Interviewer: The target is a bacterial DUF2796 domain-containing protein: MKQLILVFSLLVLSVAAHAAKEDHIHGQALLKMSIEGDTVNYLMELPGNDVVGFEKEPETTAEIVAVRGASDLLTYNEELIIFNYDAGCNVISQKVSLHIDDEHMDFDVEGEMKCGSPSSFEALEIGLFKLFPSLTQVNVEMITANGMSEYAVTKASPFLDLK

The starting minibinder is: MARSYREMTSRELYRALRELGEEFLRAAGLEDEVIPLPPARDVDDPDEMLYQIEFVRFQAAYLAEFYPGDPRVRAALREFLRKLAELAR

This is the structural model for those sequences.
């Protein structure tokens, strides 16, 4: 095995999410999350169709306003994901990037939370479902001290049990 | 006659947009849904005020697309858009 792959593996979860982006599925978002101590880092990949209803370079005033509005919403809404109250989590930073190619548009959200009581993690609610009506599933990739786990969280049951 | 954004502060506009969004949801029978509000502003900039009106208009129109053929949602959206157009004068 190549030594770059080992170093790349530690950074790859964040970097491969950006560099190895695949075609997305409308109605499905990706949430990558790492929990280390009191710190939660997350990356969301949201299809443009689910966020603004189109996937192209915005050209009209209405389209430009829609993309700006979505970017503002995703930057400042602190309830995109919500841990149980007792964990004491607060958003430290949340940044949005827009990625457009010939046939697709994605909103990438990169954020960090600090949690005052990480031993109290119990549940995670996916607040994205309330903001984006066409979104039906969020695929979660979670890395903790115990390793990597994968979940499919649905609009009908928008909670992830962290126990 | 309803006031336009030109006759308001940013705080008054924010409140008006929240009230219109809630009125739309009630009229549409969609009380379990939300109309996201634009980020709060602390300056009375006309271009930013128009942007806030357009943001709320987009959110309501987008939500309505998920209720195609519902005459109650369509009627509520028409009245909402009429009121937003008055506000944007």
């Amino acid at each position: 095995m190549k030594q770059l792959i080992l170093v790349f593996s530690l950074l790859v979860l964040s970097v491969a999410a950006h560099a190895a982006k695949e075609d997305h599925i409308h109605g499905q978002a990706l949430l990558k999350m790492s929990i280390e101590g009191d710190t939660v880092n997350y990356l969301m990949e949201l299809p443009g169709n689910d966020v603004v209803g189109f996937e192209k370079e915005p050209e009209t005033t209405a389209e430009i306003v829609a993309v700006r509005g979505a970017s503002d919403l995703l930057t400042y809404n602190e309830e995109l994901i919500i841990f149980n109250y007792d964990a004491g989590c607060n958003v430290i930073s949340q940044k949005v990037s827009l990625h457009i190619d010939d046939e697709h548009m994605d909103f990438d959200v990169e954020g960090e939370m600090k949690c005052g009581s990480p031993s109290s993690f119990e549940a995670l609610e996916i607040g994205l479902f309330k903001l984006f009506p066409s979104l039906t599933q969020v695929n979660v990739e979670m890395i903790t001290a115990n390793g990597m786990s994968e979940y499919a969280v649905t609009k009908a049951s928008p909670f992830l049990d962290l126990k | 006659m309803a006031r336009s954004y030109r006759e308001m502060t940013s705080r008054e506009l924010y409140r008006a947009l929240r009230e219109l969004g809630e009125e739309f949801l009630r009229a549409a029978g969609l009380e379990d849904e939300v109309i996201p509000l634009p980020p709060a502003r602390d300056v009375d900039d006309p271009d930013e005020m128009l942007y806030q009106i357009e943001f709320v208009r987009f959110q309501a129109a987008y939500l309505a697309e998920f209720y195609p053929g519902d005459p109650r949602v369509r009627a509520a959206l028409r009245e909402f858009l009429r009121k937003l157009a008055e506000l944007a004068r």

Where do they meet?

Designer: The binder's second helix lies across target V52, the helical stretch from V65 to D72, and the loop at P133. A binder loop runs past target L73, Y76, K130 and L131. All structures and outcomes here are a model's predictions, plausible but untested.

Interviewer: We begin with the binder mutations E48H and E54L. What happens?

Designer: E48 forms a salt bridge with target R68, while E54 grazes target V65. The pair is predicted to diminish binding. No reliable pose emerges, perhaps because histidine lacks the negative charge. The starting design remains the parent.

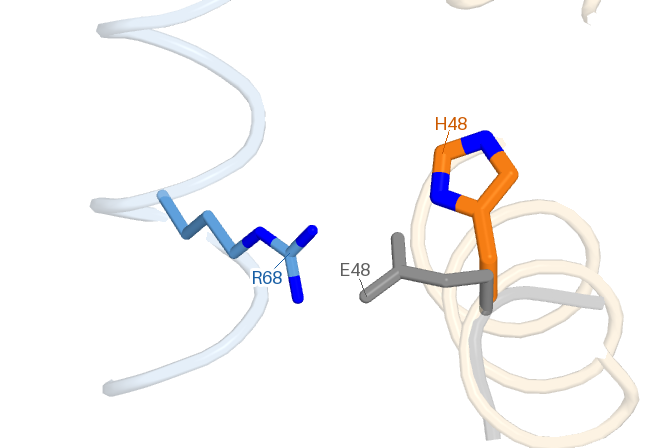
E48H near target R68, overlaid on the parent's pose, with the old side chain gray, the new orange and the target blue. Dashes in these pictures mark polar contacts in a single prediction; some don't hold up in repeat predictions, and the text doesn't count them.

Interviewer: What about P39S with E48A?

Designer: P39 rests against target Y76, and E48 pairs with R68. Computed binding goes down. The placement is uncertain, so either the proline ring or the charge could be missed.

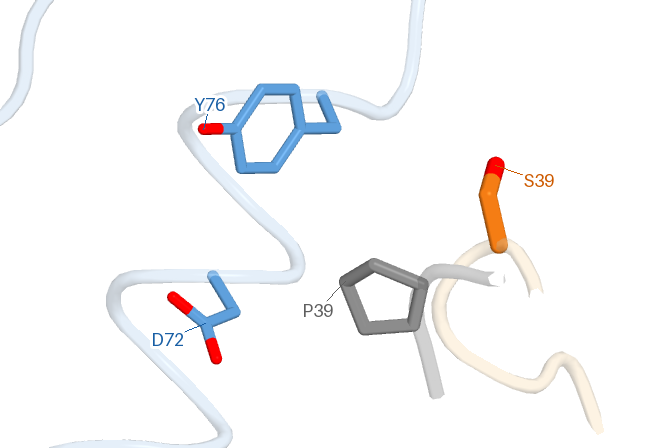
P39S near target D72 and Y76, overlaid on the parent's pose.

Interviewer: And P36V with Y51R?

Designer: P36 touches target L73 and L131. Y51 covers target V65, R68 and G69 and hydrogen-bonds to D72. This variant is inferior by the score, again without a dependable pose. Arginine may be unwelcome beside R68, though valine could also reshape the loop.

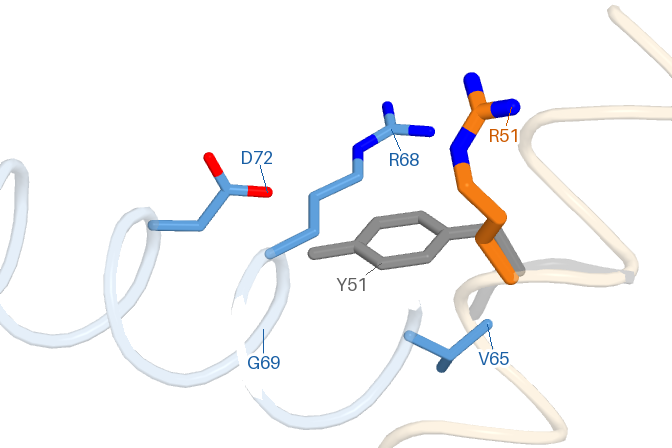
Y51R among target V65, R68, G69 and D72, overlaid on the parent's pose.

Interviewer: What does E33Y do?

Designer: E33, in the loop, has no lasting contact with the target. The mutation is a large predicted gain and becomes the parent. Tyrosine lies against target K130, P133 and K155, hydrogen-bonding to K155, and binder V34 gains a backbone hydrogen bond with K130. The ring probably anchors the loop on proline and the lysines' carbon chains.

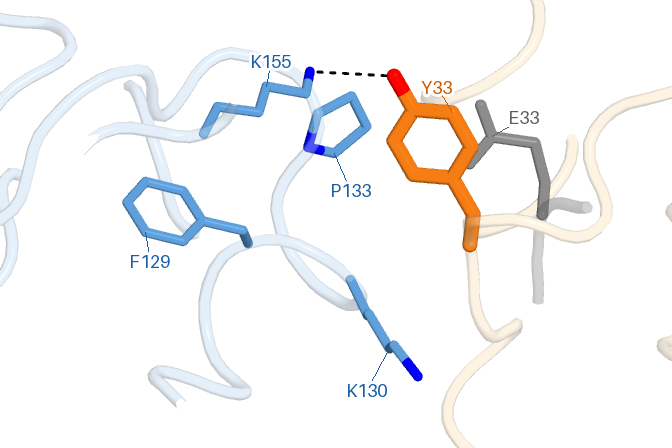
E33Y with target F129, K130, P133 and K155.

Interviewer: How does Y62M fare?

Designer: Y62 hydrogen-bonds to the target's N49 backbone and touches G53 and P133. The variant is much less likely to bind, by the model. Methionine touches only target V52, apparently too little compensation in this parent.

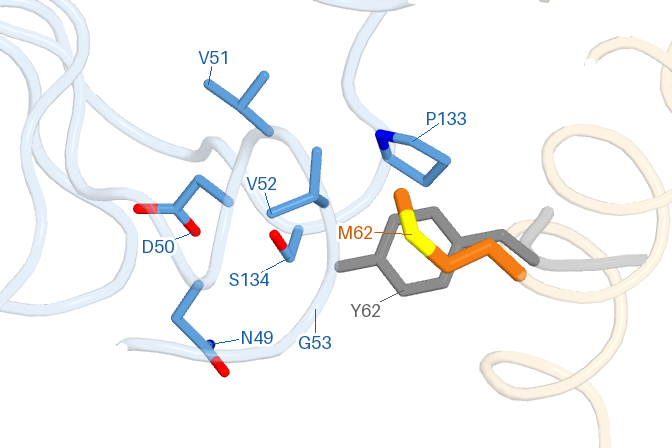
Y62M with target N49, V52, G53 and P133.

Interviewer: Next come Y33Q and F66W.

Designer: Y33 sits on target K130, P133 and K155, and F66 on P133 and S134. Computed binding falls sharply. Tryptophan keeps the same partners, but glutamine only brushes K130 and V34 loses its backbone bond. That suggests a loosened loop, although neither mutation is isolated.

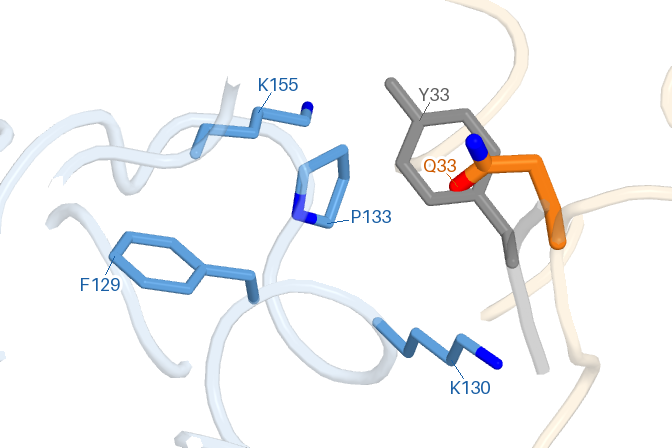
Y33Q with target K130, P133 and K155.

Interviewer: And Y33I with E48Q?

Designer: Y33 holds that lysine and proline patch, and E48 bridges to target R68. It is a large predicted loss, with no trustworthy pose. Isoleucine lacks the ring and hydroxyl, and glutamine the charge, so both may contribute.

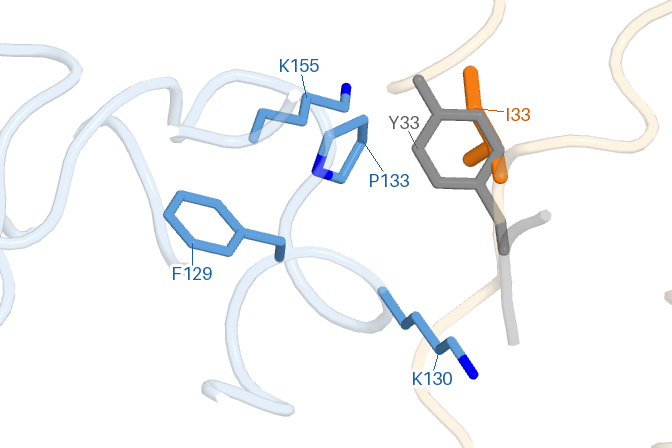
Y33I with target K130, P133 and K155.

Interviewer: What about F55Y and F58Y?

Designer: F55 touches target G69, and F58 touches V52 and A66. Together they are predicted to boost binding, and both enter the parent. Y55 spreads over target A66, G69 and A70. Y58 keeps the old contacts and adds a hydrogen bond to the V52 backbone, plausibly fixing the helix more firmly.

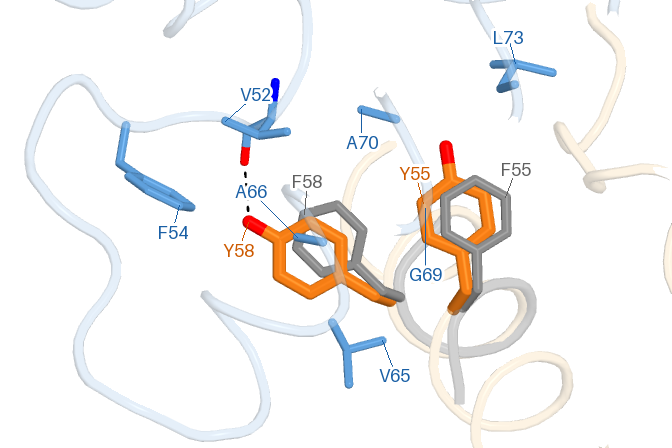
F55Y and F58Y with target V52, A66, G69 and A70.

Interviewer: Then V34D with Y55E?

Designer: V34 contacts target K130 and L131, including that backbone bond, and Y55 covers A66, G69 and A70. The variant is far inferior by the score. The binder sits differently, and neither acid makes a stable contact, probably because these largely nonpolar surfaces suit charges poorly.

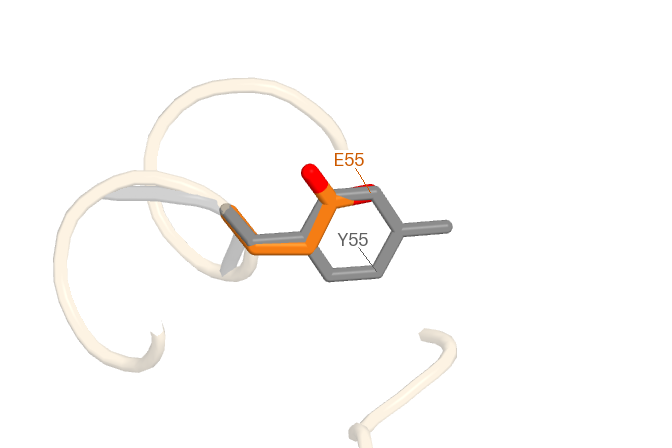
Y55E, with the old binder overlaid on the new pose and no target residue near enough to draw.

Interviewer: How about E48N and E54S?

Designer: E48 has its salt bridge to target R68, and E54 skims V65. Computed binding drops. Serine settles against V65 and asparagine hydrogen-bonds to R68, but a neutral partner may be a weaker substitute for the charge pair.

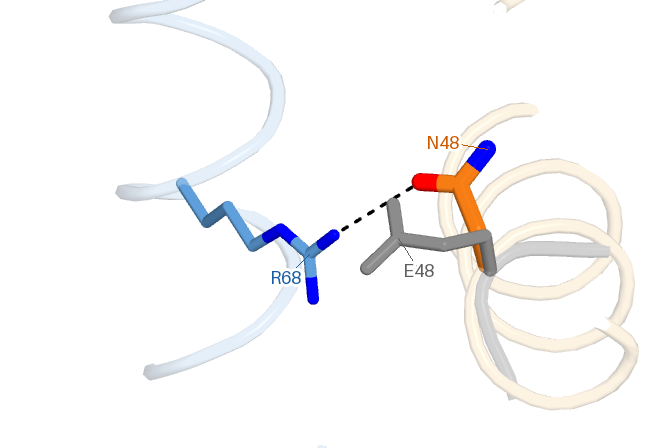
E48N with target R68.

Interviewer: What if Y55F restores the phenylalanine?

Designer: Y55 spans target A66, G69 and A70. Predicted binding is essentially unchanged, so the parent keeps tyrosine. Phenylalanine touches only G69, yet that seems enough, which points to F58Y as the main source of the earlier gain.

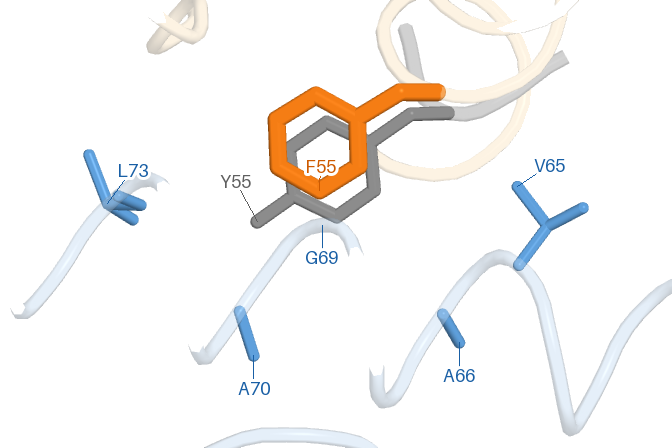
Y55F with target A66, G69 and A70.

Interviewer: And E48K alone?

Designer: E48 pairs with target R68. Reversing its charge is predicted to diminish binding greatly. Lysine finds no steady partner, and binder Y33 and Y51 lose their contacts with K130 and G69, respectively. Repulsion from R68 likely compounds the missing bridge.

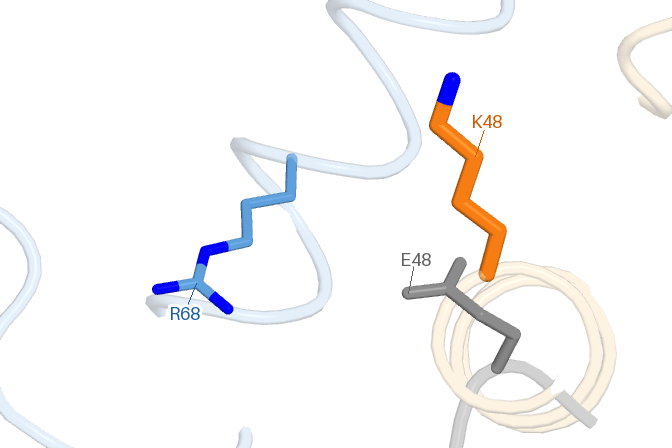
E48K with target R68.

Interviewer: What about Y62M together with F66Q?

Designer: Y62 hydrogen-bonds to target N49 and S134 and touches G53 and P133. F66 lies on P133 and S134. The variant is more likely to bind, by the model, and becomes the parent. M62 meets target V52, Q66 keeps phenylalanine's partners, and Y58 gains target A62. The contacts don't explain why Y62M fares differently now. Either Q66 or the tyrosines at 55 and 58 could matter.

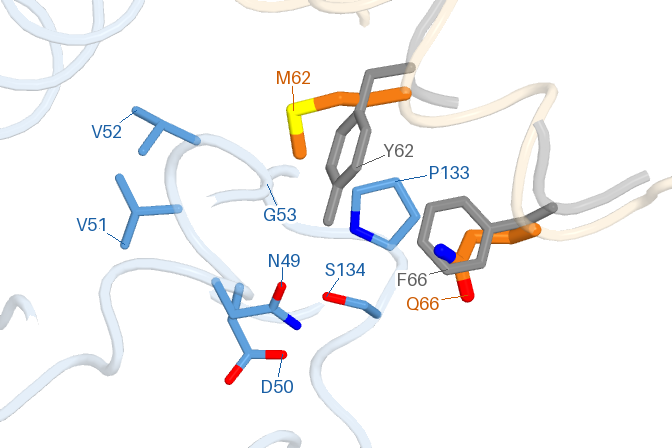
Y62M and F66Q with target N49, V52, G53, P133 and S134.

Interviewer: Next, Y33E and M62S?

Designer: Y33 touches target K130 and P133 and bonds to K155, while M62 touches V52. Computed binding goes down steeply, leaving no credible pose. Undoing the helpful E33Y probably hurts, and serine may be too short for V52.

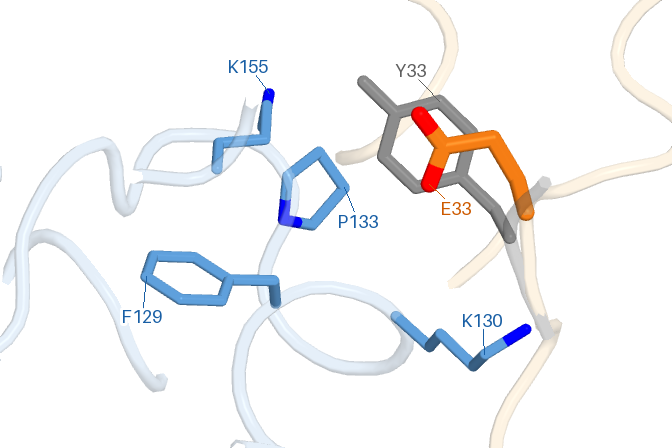
Y33E near target K130, P133 and K155, overlaid on the parent's pose.

Interviewer: And E48D with Q66N?

Designer: E48 bridges to target R68, and Q66 rests on P133 and S134. Shortening both gives a predicted loss. Asparagine keeps those contacts, but aspartate hardly reaches R68, suggesting that length matters alongside charge.

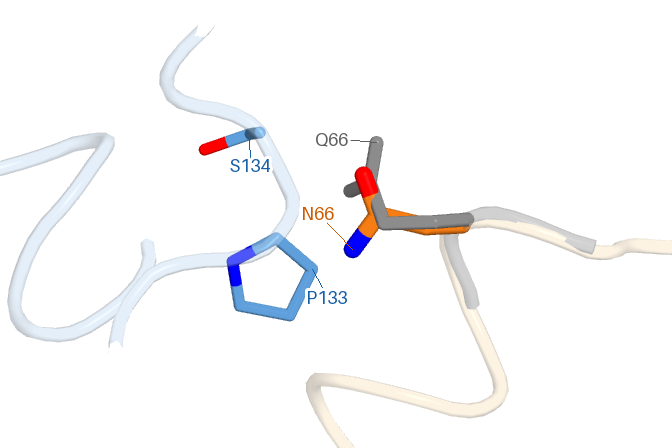
Q66N with target P133 and S134.

Interviewer: Which design is best overall?

Designer: The one carrying E33Y, F55Y, F58Y, Y62M and F66Q, far superior to the start by the score, with a confidently predicted interface: MARSYREMTSRELYRALRELGEEFLRAAGLEDYVIPLPPARDVDDPDEMLYQIEYVRYQAAMLAEQYPGDPRVRAALREFLRKLAELAR

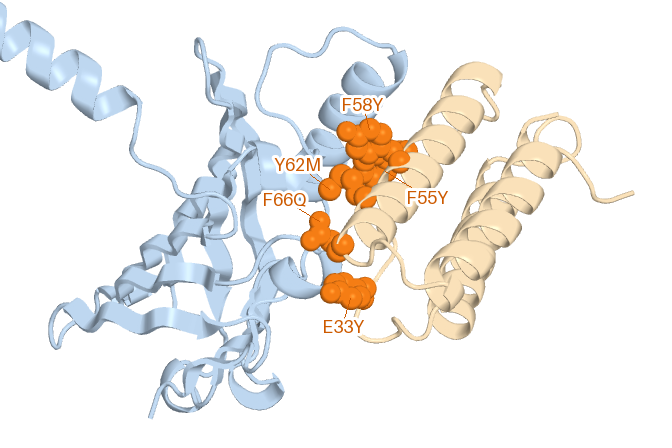
The final complex, with the target pale blue, the binder pale orange and the mutated side chains as orange spheres.

Interviewer: So what does this target want?

Designer: The predictions favor tyrosine at binder position 33 against target K130, P133 and K155, and glutamate at 48 reaching R68. They favor an aromatic ring at 55 over target G69, and tyrosine at 58 bonding to the V52 backbone. Binder V34, P36, P39 and Y51 are worth keeping, though each is changed only in a paired trial. Methionine at 62 is favored only alongside Q66, Y55 and Y58. Avoid a positive, neutral or shortened side chain at 48, losing the ring at 33, and putting acids at 34 and 55 together.